The starting design is an antibody Fv for which no reliable binding pose is predicted on its target, interferon a3 from Pseudocrenilabrinae. All structures and effects on binding described here are computed, and none comes from a laboratory test.

Target sequence: MVTWTGLLFVLCGALTSALCCDWLTHYKQPSKEARDLLTLMGDQLTEQHPSGHPVRFPKHLYKQMRNSEVESKLVFIRDSLQLIFCLYRHDNLSAAPWGADKTEGFLTVIHRQITELSACVSTNSPANSRLRSYYRTLANSTLSCSGCSTASWQLLRKETKLRLDQLELLVASIRVPASASRRRSAATQQQQQQQRDTDTISEDCF

Starting design: VH: QVQLQQSRAELARPGASVKMSCKASGYTGPFYLDQWVKQRPGQALEWIGYIIPYFNQTKNNQKFKDKATLTADKSSSTAYMQLSSLTSDDSAVYYCAREVGYQTYWGQGTTLTVSS VL: DIVLTQSPAILSVTPGDSVSLSCRASQSISNNLHWYQQRSHESPRLLITYANRSASGIPSRFSGNGSGTDFTLNINSVETEDFGMYFCQQDRRFSATFGGGTKLEIK

Binder residues carry H: for the heavy chain or L: for the light chain, and target residues have no prefix. Numbering runs sequentially along each chain. Each variant is built on the incumbent, the best design so far, and compared with it.

## Variant 1

H:F55L + L:R53T removes an aromatic ring from CDR-H2 and a positive charge from CDR-L2, neither with an assignable contact. Does it compromise recognition of the target?

Yes, predicted recognition suffers. The variant also lacks a dependable pose, so contacts cannot explain the decline, and the starting design stays.

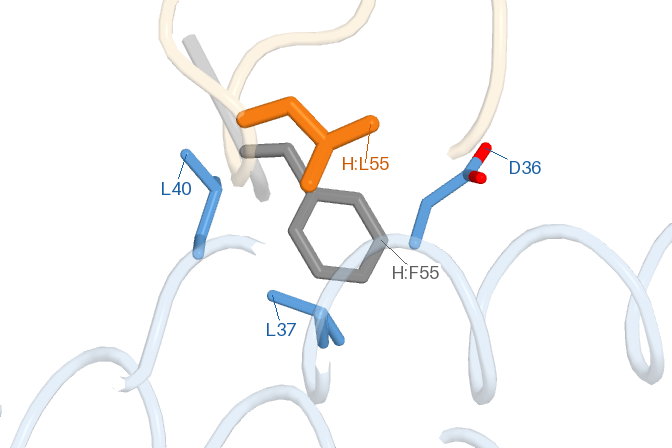
H:F55L is shown near target D36, L37 and L40, with the old binder laid onto the new pose, the old side chain gray, the new one orange and target residues blue. Only one of the repeated predictions is pictured each time, with dashes for its possible hydrogen bonds; the text counts only contacts that most of the models share.

## Variant 2

H:I52L + H:N56D changes a hydrophobic side chain's branching and adds a negative charge, both in the still unplaced CDR-H2. Is the verdict tighter, looser or the same binding?

Looser, by prediction. No clear interface emerges to show why, and both swaps are dropped.

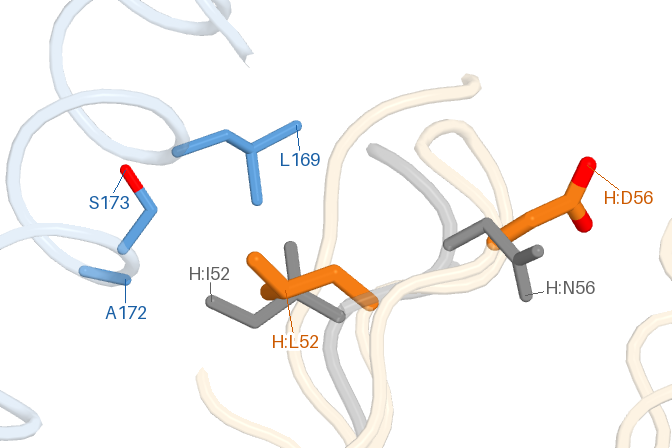
H:I52L + H:N56D appears beside target L169, A172 and S173, with the old binder overlaid on the new pose.

## Variant 3

H:I52P + H:Q57R puts a backbone-restricting proline and a positive charge into the same loop, again at positions without known partners. What is it likely to do to binding?

Likely diminish it. Placement remains uncertain, leaving the cause open and the incumbent unchanged.

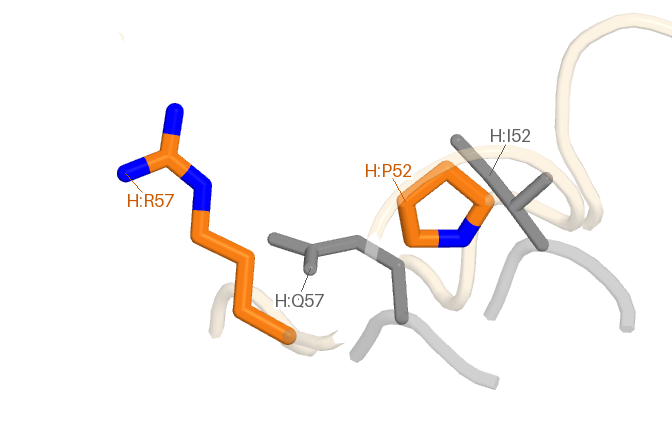
H:I52P + H:Q57R is shown with the old binder laid onto the new pose and no target residue near enough to draw.

## Variant 4

L:R53Y + L:D91E trades a charge for a ring in CDR-L2 and lengthens an acid in CDR-L3. Neither old residue has a defined contact. Should we expect the binder to improve?

No, expect a decline. There is still no trustworthy pose to interpret, and neither swap is kept.

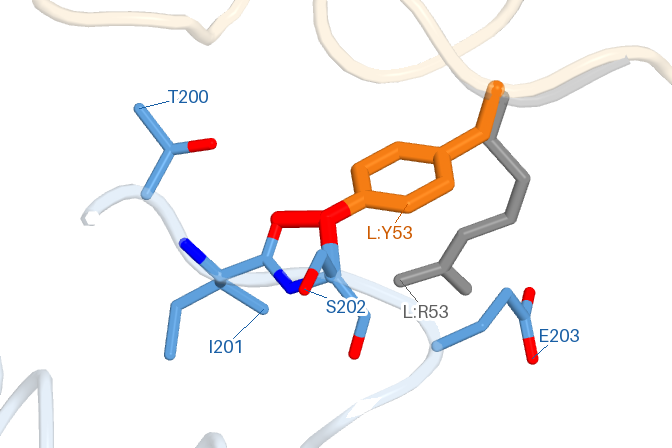
L:R53Y appears near target T200, I201, S202 and E203, with the old binder overlaid on the new pose.

## Variant 5

H:I52L + H:N56Y pairs the leucine with a large aromatic residue, at CDR-H2 positions whose contacts are unresolved. Is this better, worse or the same as the incumbent?

Worse in predicted binding, again without a settled pose. Every variant that replaces H:I52 has lost ground, but each carries a second swap that could be responsible.

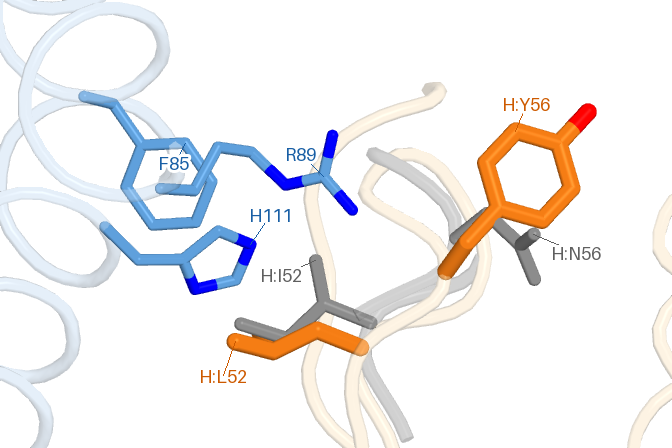
H:I52L + H:N56Y is shown with target F85, R89 and H111.

## Variant 6

H:G29N + H:F31Y adds an amide side chain and a ring hydroxyl to CDR-H1, which has no established contacts. Ranked against the incumbent, which is predicted to bind more strongly?

The variant appears far stronger in the prediction and becomes the incumbent. In a now well-defined pose, H:N29 hydrogen-bonds to both the backbone and side chain of S118. H:Y31 hydrogen-bonds to Q82 and rests against Q82, I114, T115 and S118.

This helical patch mixes polar and hydrophobic groups, so it plausibly suits a ring accompanied by hydrogen-bonding partners. Replacing glycine may also steady the loop. The two swaps arrive together, so neither earns the credit alone.

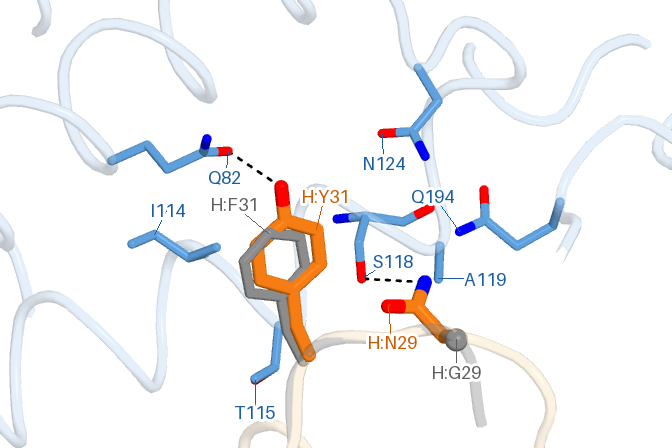
H:G29N + H:F31Y is shown among target residues including Q82, I114, T115 and S118.

## Variant 7

H:G101R + L:R53P replaces a CDR-H3 glycine whose backbone hydrogen-bonds to T115, and an arginine that lies against H26 and forms a salt bridge with E116. Does it compromise recognition?

Yes, predicted recognition falls sharply, and the incumbent stays. The pose becomes uncertain. Arginine may be too bulky where glycine approaches the helix, while proline cannot keep the salt bridge and may distort CDR-L2.

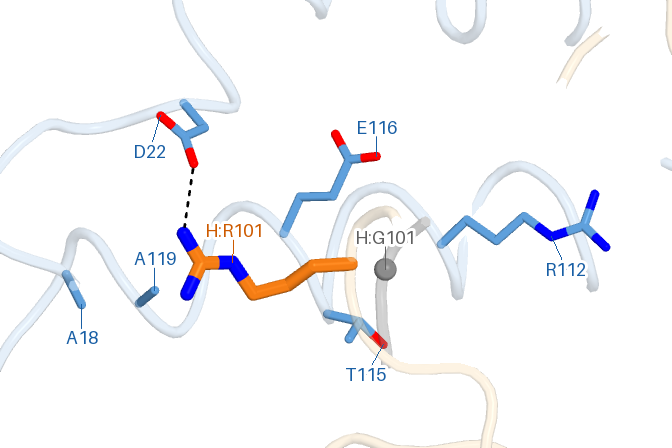
H:G101R is shown with target D22, R112, T115, E116 and A119.

## Variant 8

H:Y102K + L:N31K introduces two lysines. The old CDR-H3 tyrosine rests on E116, and the CDR-L1 asparagine just brushes Q29. What is the likely effect on binding?

Likely a large loss, so both swaps are discarded. No reliable pose survives. Although lysine might seem a natural partner for E116, a flexible charged chain may be a poor substitute for a broad ring. The light-chain swap could also contribute.

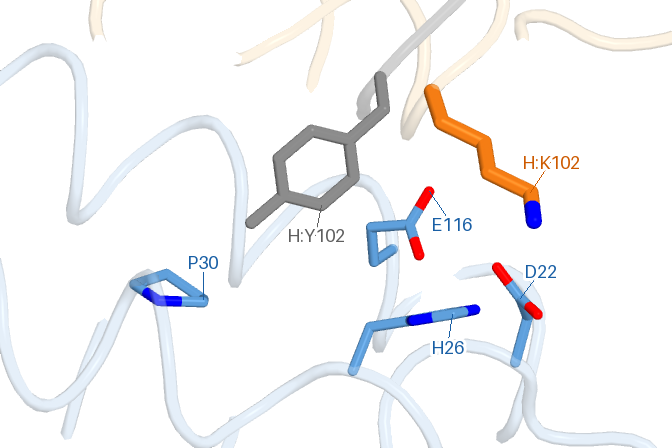
H:Y102K appears near target D22, H26, P30 and E116, with the variant laid onto the earlier design's pose.

## Variant 9

H:Y31F + H:L33V removes the hydroxyl that bonds to Q82, keeps the ring that meets Q82, I114, T115 and S118, and shortens a leucine grazing H111. Should we expect an improvement?

No, expect a steep decline; the incumbent holds. The binder can no longer be placed with confidence. Trimming two CDR-H1 residues at once may undermine this pose, but the pair does not show that either swap would do so alone.

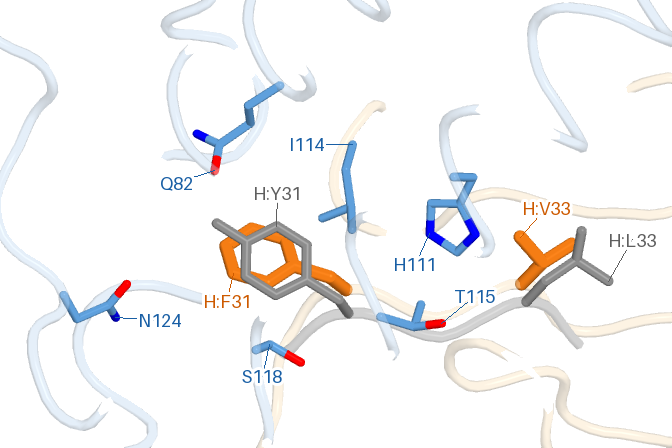
H:Y31F + H:L33V appears near target Q82, H111, I114, T115 and S118, with the variant laid onto the earlier design's pose.

## Variant 10

H:P30I + L:N32Y replaces a CDR-H1 proline with no lasting contact and a CDR-L1 asparagine that hydrogen-bonds to E33. Which should bind more strongly, variant or incumbent?

The variant, by a wide predicted margin, and both swaps carry forward. L:Y32 keeps a hydrogen bond to E33 and adds packing against it, while H:I30 only skims N124.

The pose shifts as well. H:K59 gains a salt bridge with E104, L:D91 a backbone hydrogen bond to R112, and L:R93 contact with G105. Hydrogen bonds from H:Y50 to E104 and H:Y54 to Q82 disappear, as does H:I52 packing against F85. The benefit may reflect both the added ring and this reseating.

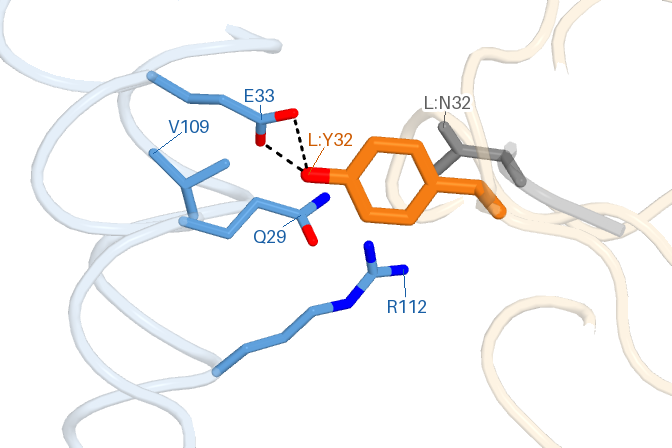
L:N32Y is shown with target Q29, E33, V109 and R112, with the old binder overlaid on the new pose.

## Variant 11

H:N29Q + H:Y31F lengthens an amide that now lightly touches T115 and S118, and removes the hydroxyl from a ring lying against R78, Q82 and I114. Is binding better, worse or the same?

About the same, as computed, so the incumbent remains. H:Q29 contacts S118 and hydrogen-bonds to its backbone. H:F31 retains the ring's partners and adds T115.

Unlike in variant 9, the tyrosine being replaced has no hydrogen bond to Q82 to lose, which may explain the tolerance. The longer amide or the retained H:L33 could also matter.

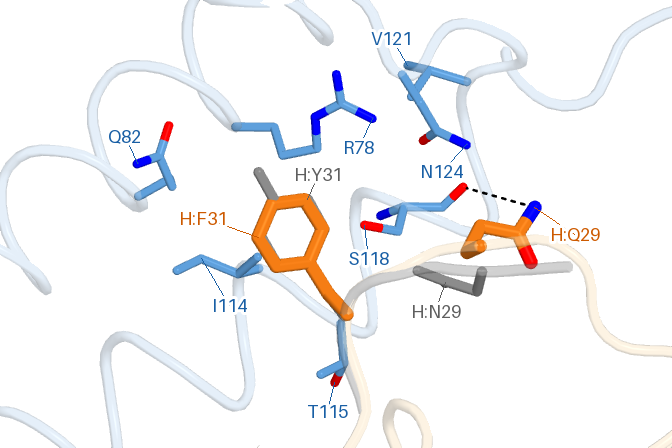
H:N29Q + H:Y31F is shown with target R78, Q82, I114, T115 and S118.

## Variant 12

H:Y31A + L:F94L replaces two rings. The tyrosine meets R78, Q82 and I114. The CDR-L3 phenylalanine covers F85, L107, T108 and H111, with a backbone hydrogen bond to T108. Is binding tighter, looser or the same?

Looser in the prediction, and neither swap is kept. H:A31 touches I114 and T115 but misses R78 and Q82. L:L94 keeps only the packing and backbone bond with T108. Smaller side chains probably cover too little surface, though the cost cannot be divided between them.

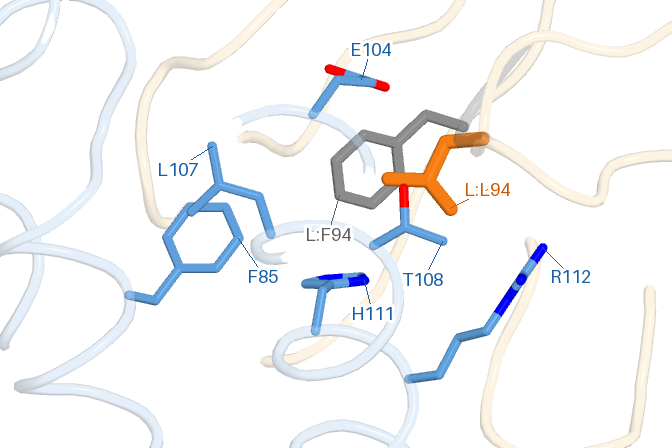
L:F94L is shown with target F85, L107, T108 and H111.

## Variant 13

H:I30P + H:Q103N restores proline where isoleucine grazes N124, and shortens a CDR-H3 glutamine with no consistent target contact. What is it likely to do to binding?

Likely next to nothing, and the incumbent stays. Neither new residue holds a steady contact. Tolerance of the returning proline suggests that L:N32Y supplies most of the gain in variant 10, although the accompanying swap prevents a clean test.

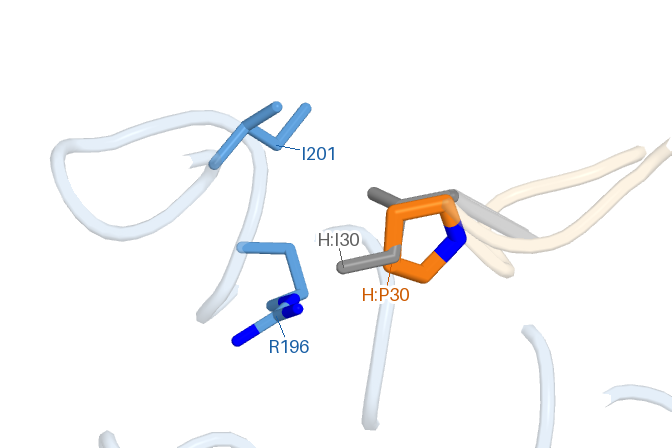
H:I30P appears near target R196 and I201, with the old binder laid onto the new pose.

## Variant 14

H:Q57Y + L:S30T enlarges a CDR-H2 glutamine that just reaches F85 and R89, and a CDR-L1 serine in faint contact with Q29. Should we expect the binder to improve?

Yes, improvement is expected, and this becomes the incumbent. H:Y57 settles against F85 and L107, while L:T30 only brushes Q29 and E33.

As the pose moves, H:L33 packs against H111, H:I52 regains F85, and H:Y54 recovers its hydrogen bond to Q82. L:F94 gives up L107 and T108, including the backbone bond. A ring plausibly suits the hydrophobic F85 and L107 better than an amide does, but neither swap is tested alone.

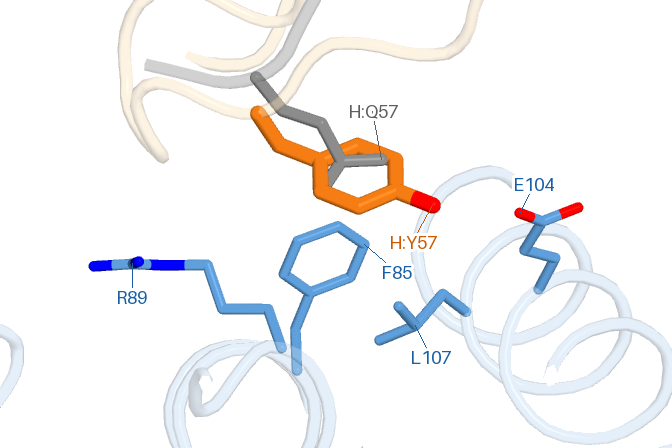
H:Q57Y is shown with target F85, R89, E104 and L107.

## Variant 15

H:L33D + L:R53E puts acids in place of a leucine resting on H111 and an arginine resting on H26. Is it better, worse or the same as the incumbent?

Worse in modelled binding, so both swaps are dropped. Each acid keeps contact with its histidine and adds a hydrogen bond to it. H:Y102 gains packing against W23 and hydrogen bonds to H26 and the W23 backbone, while H:Y31 loses its backbone bond to H111.

The added bonds do not explain a decline. One possibility is that stripping water from the acids costs more than those bonds repay.

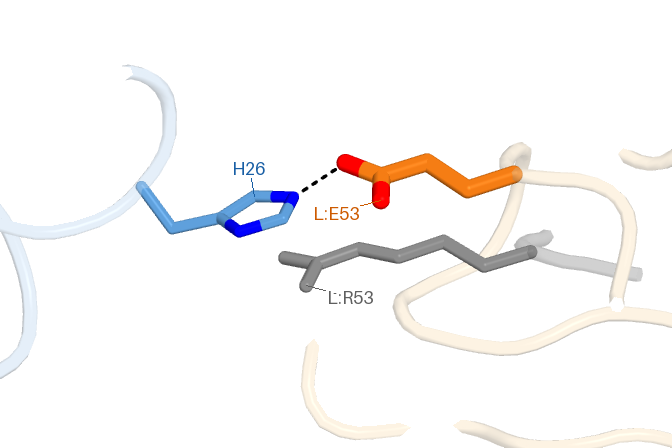
L:R53E is shown beside target H26.

## The resulting design

The overall best is variant 14, predicted to bind far better than the start and with a confidently modelled interface. It carries H:G29N + H:P30I + H:F31Y + H:Q57Y + L:S30T + L:N32Y.

Final design: VH: QVQLQQSRAELARPGASVKMSCKASGYTNIYYLDQWVKQRPGQALEWIGYIIPYFNYTKNNQKFKDKATLTADKSSSTAYMQLSSLTSDDSAVYYCAREVGYQTYWGQGTTLTVSS VL: DIVLTQSPAILSVTPGDSVSLSCRASQSITNYLHWYQQRSHESPRLLITYANRSASGIPSRFSGNGSGTDFTLNINSVETEDFGMYFCQQDRRFSATFGGGTKLEIK

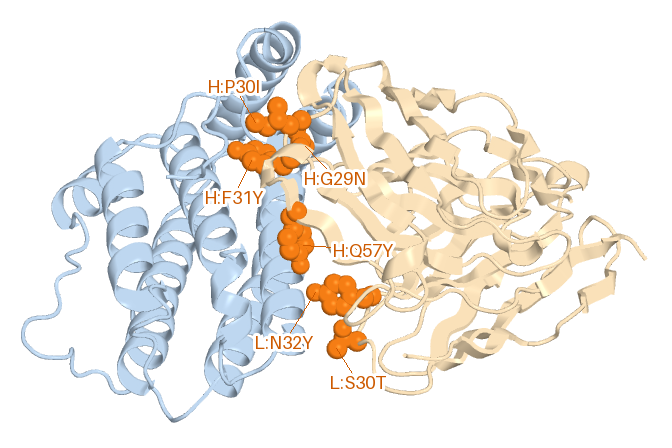
The whole final complex is shown with the target pale blue, the binder pale orange and side chains that differ from the start as orange spheres.

## What this target wants

The predictions favor aromatic and hydrophobic side chains across the target helices bearing Q82, F85, H111 and I114. H:Y31 covers R78, Q82, I114 and S118, with the amide of H:N29 alongside at S118. Phenylalanine at H:31 is tolerated in one setting but not another. H:L33, H:I52, H:F55 and H:Y57 together cover F85, L107 and H111, while H:Y54 hydrogen-bonds to Q82.

At the target's charged positions, the favored design uses tyrosines to bond to acids: L:Y32 at E33, and H:Y102 and L:Y50 at E116. It pairs the acid L:D91 with R112, keeps L:R53 against H26, and retains the small H:G101 for a backbone bond to T115. H:30 and H:103 look more forgiving.

Although all the evidence comes from paired swaps, the predictions argue against trading interface rings for small or charged residues, crowding H:101, putting proline at L:53, or placing acids against H26 and H111. They favor broad packing supported by hydrogen bonds over extra hydrogen bonds alone.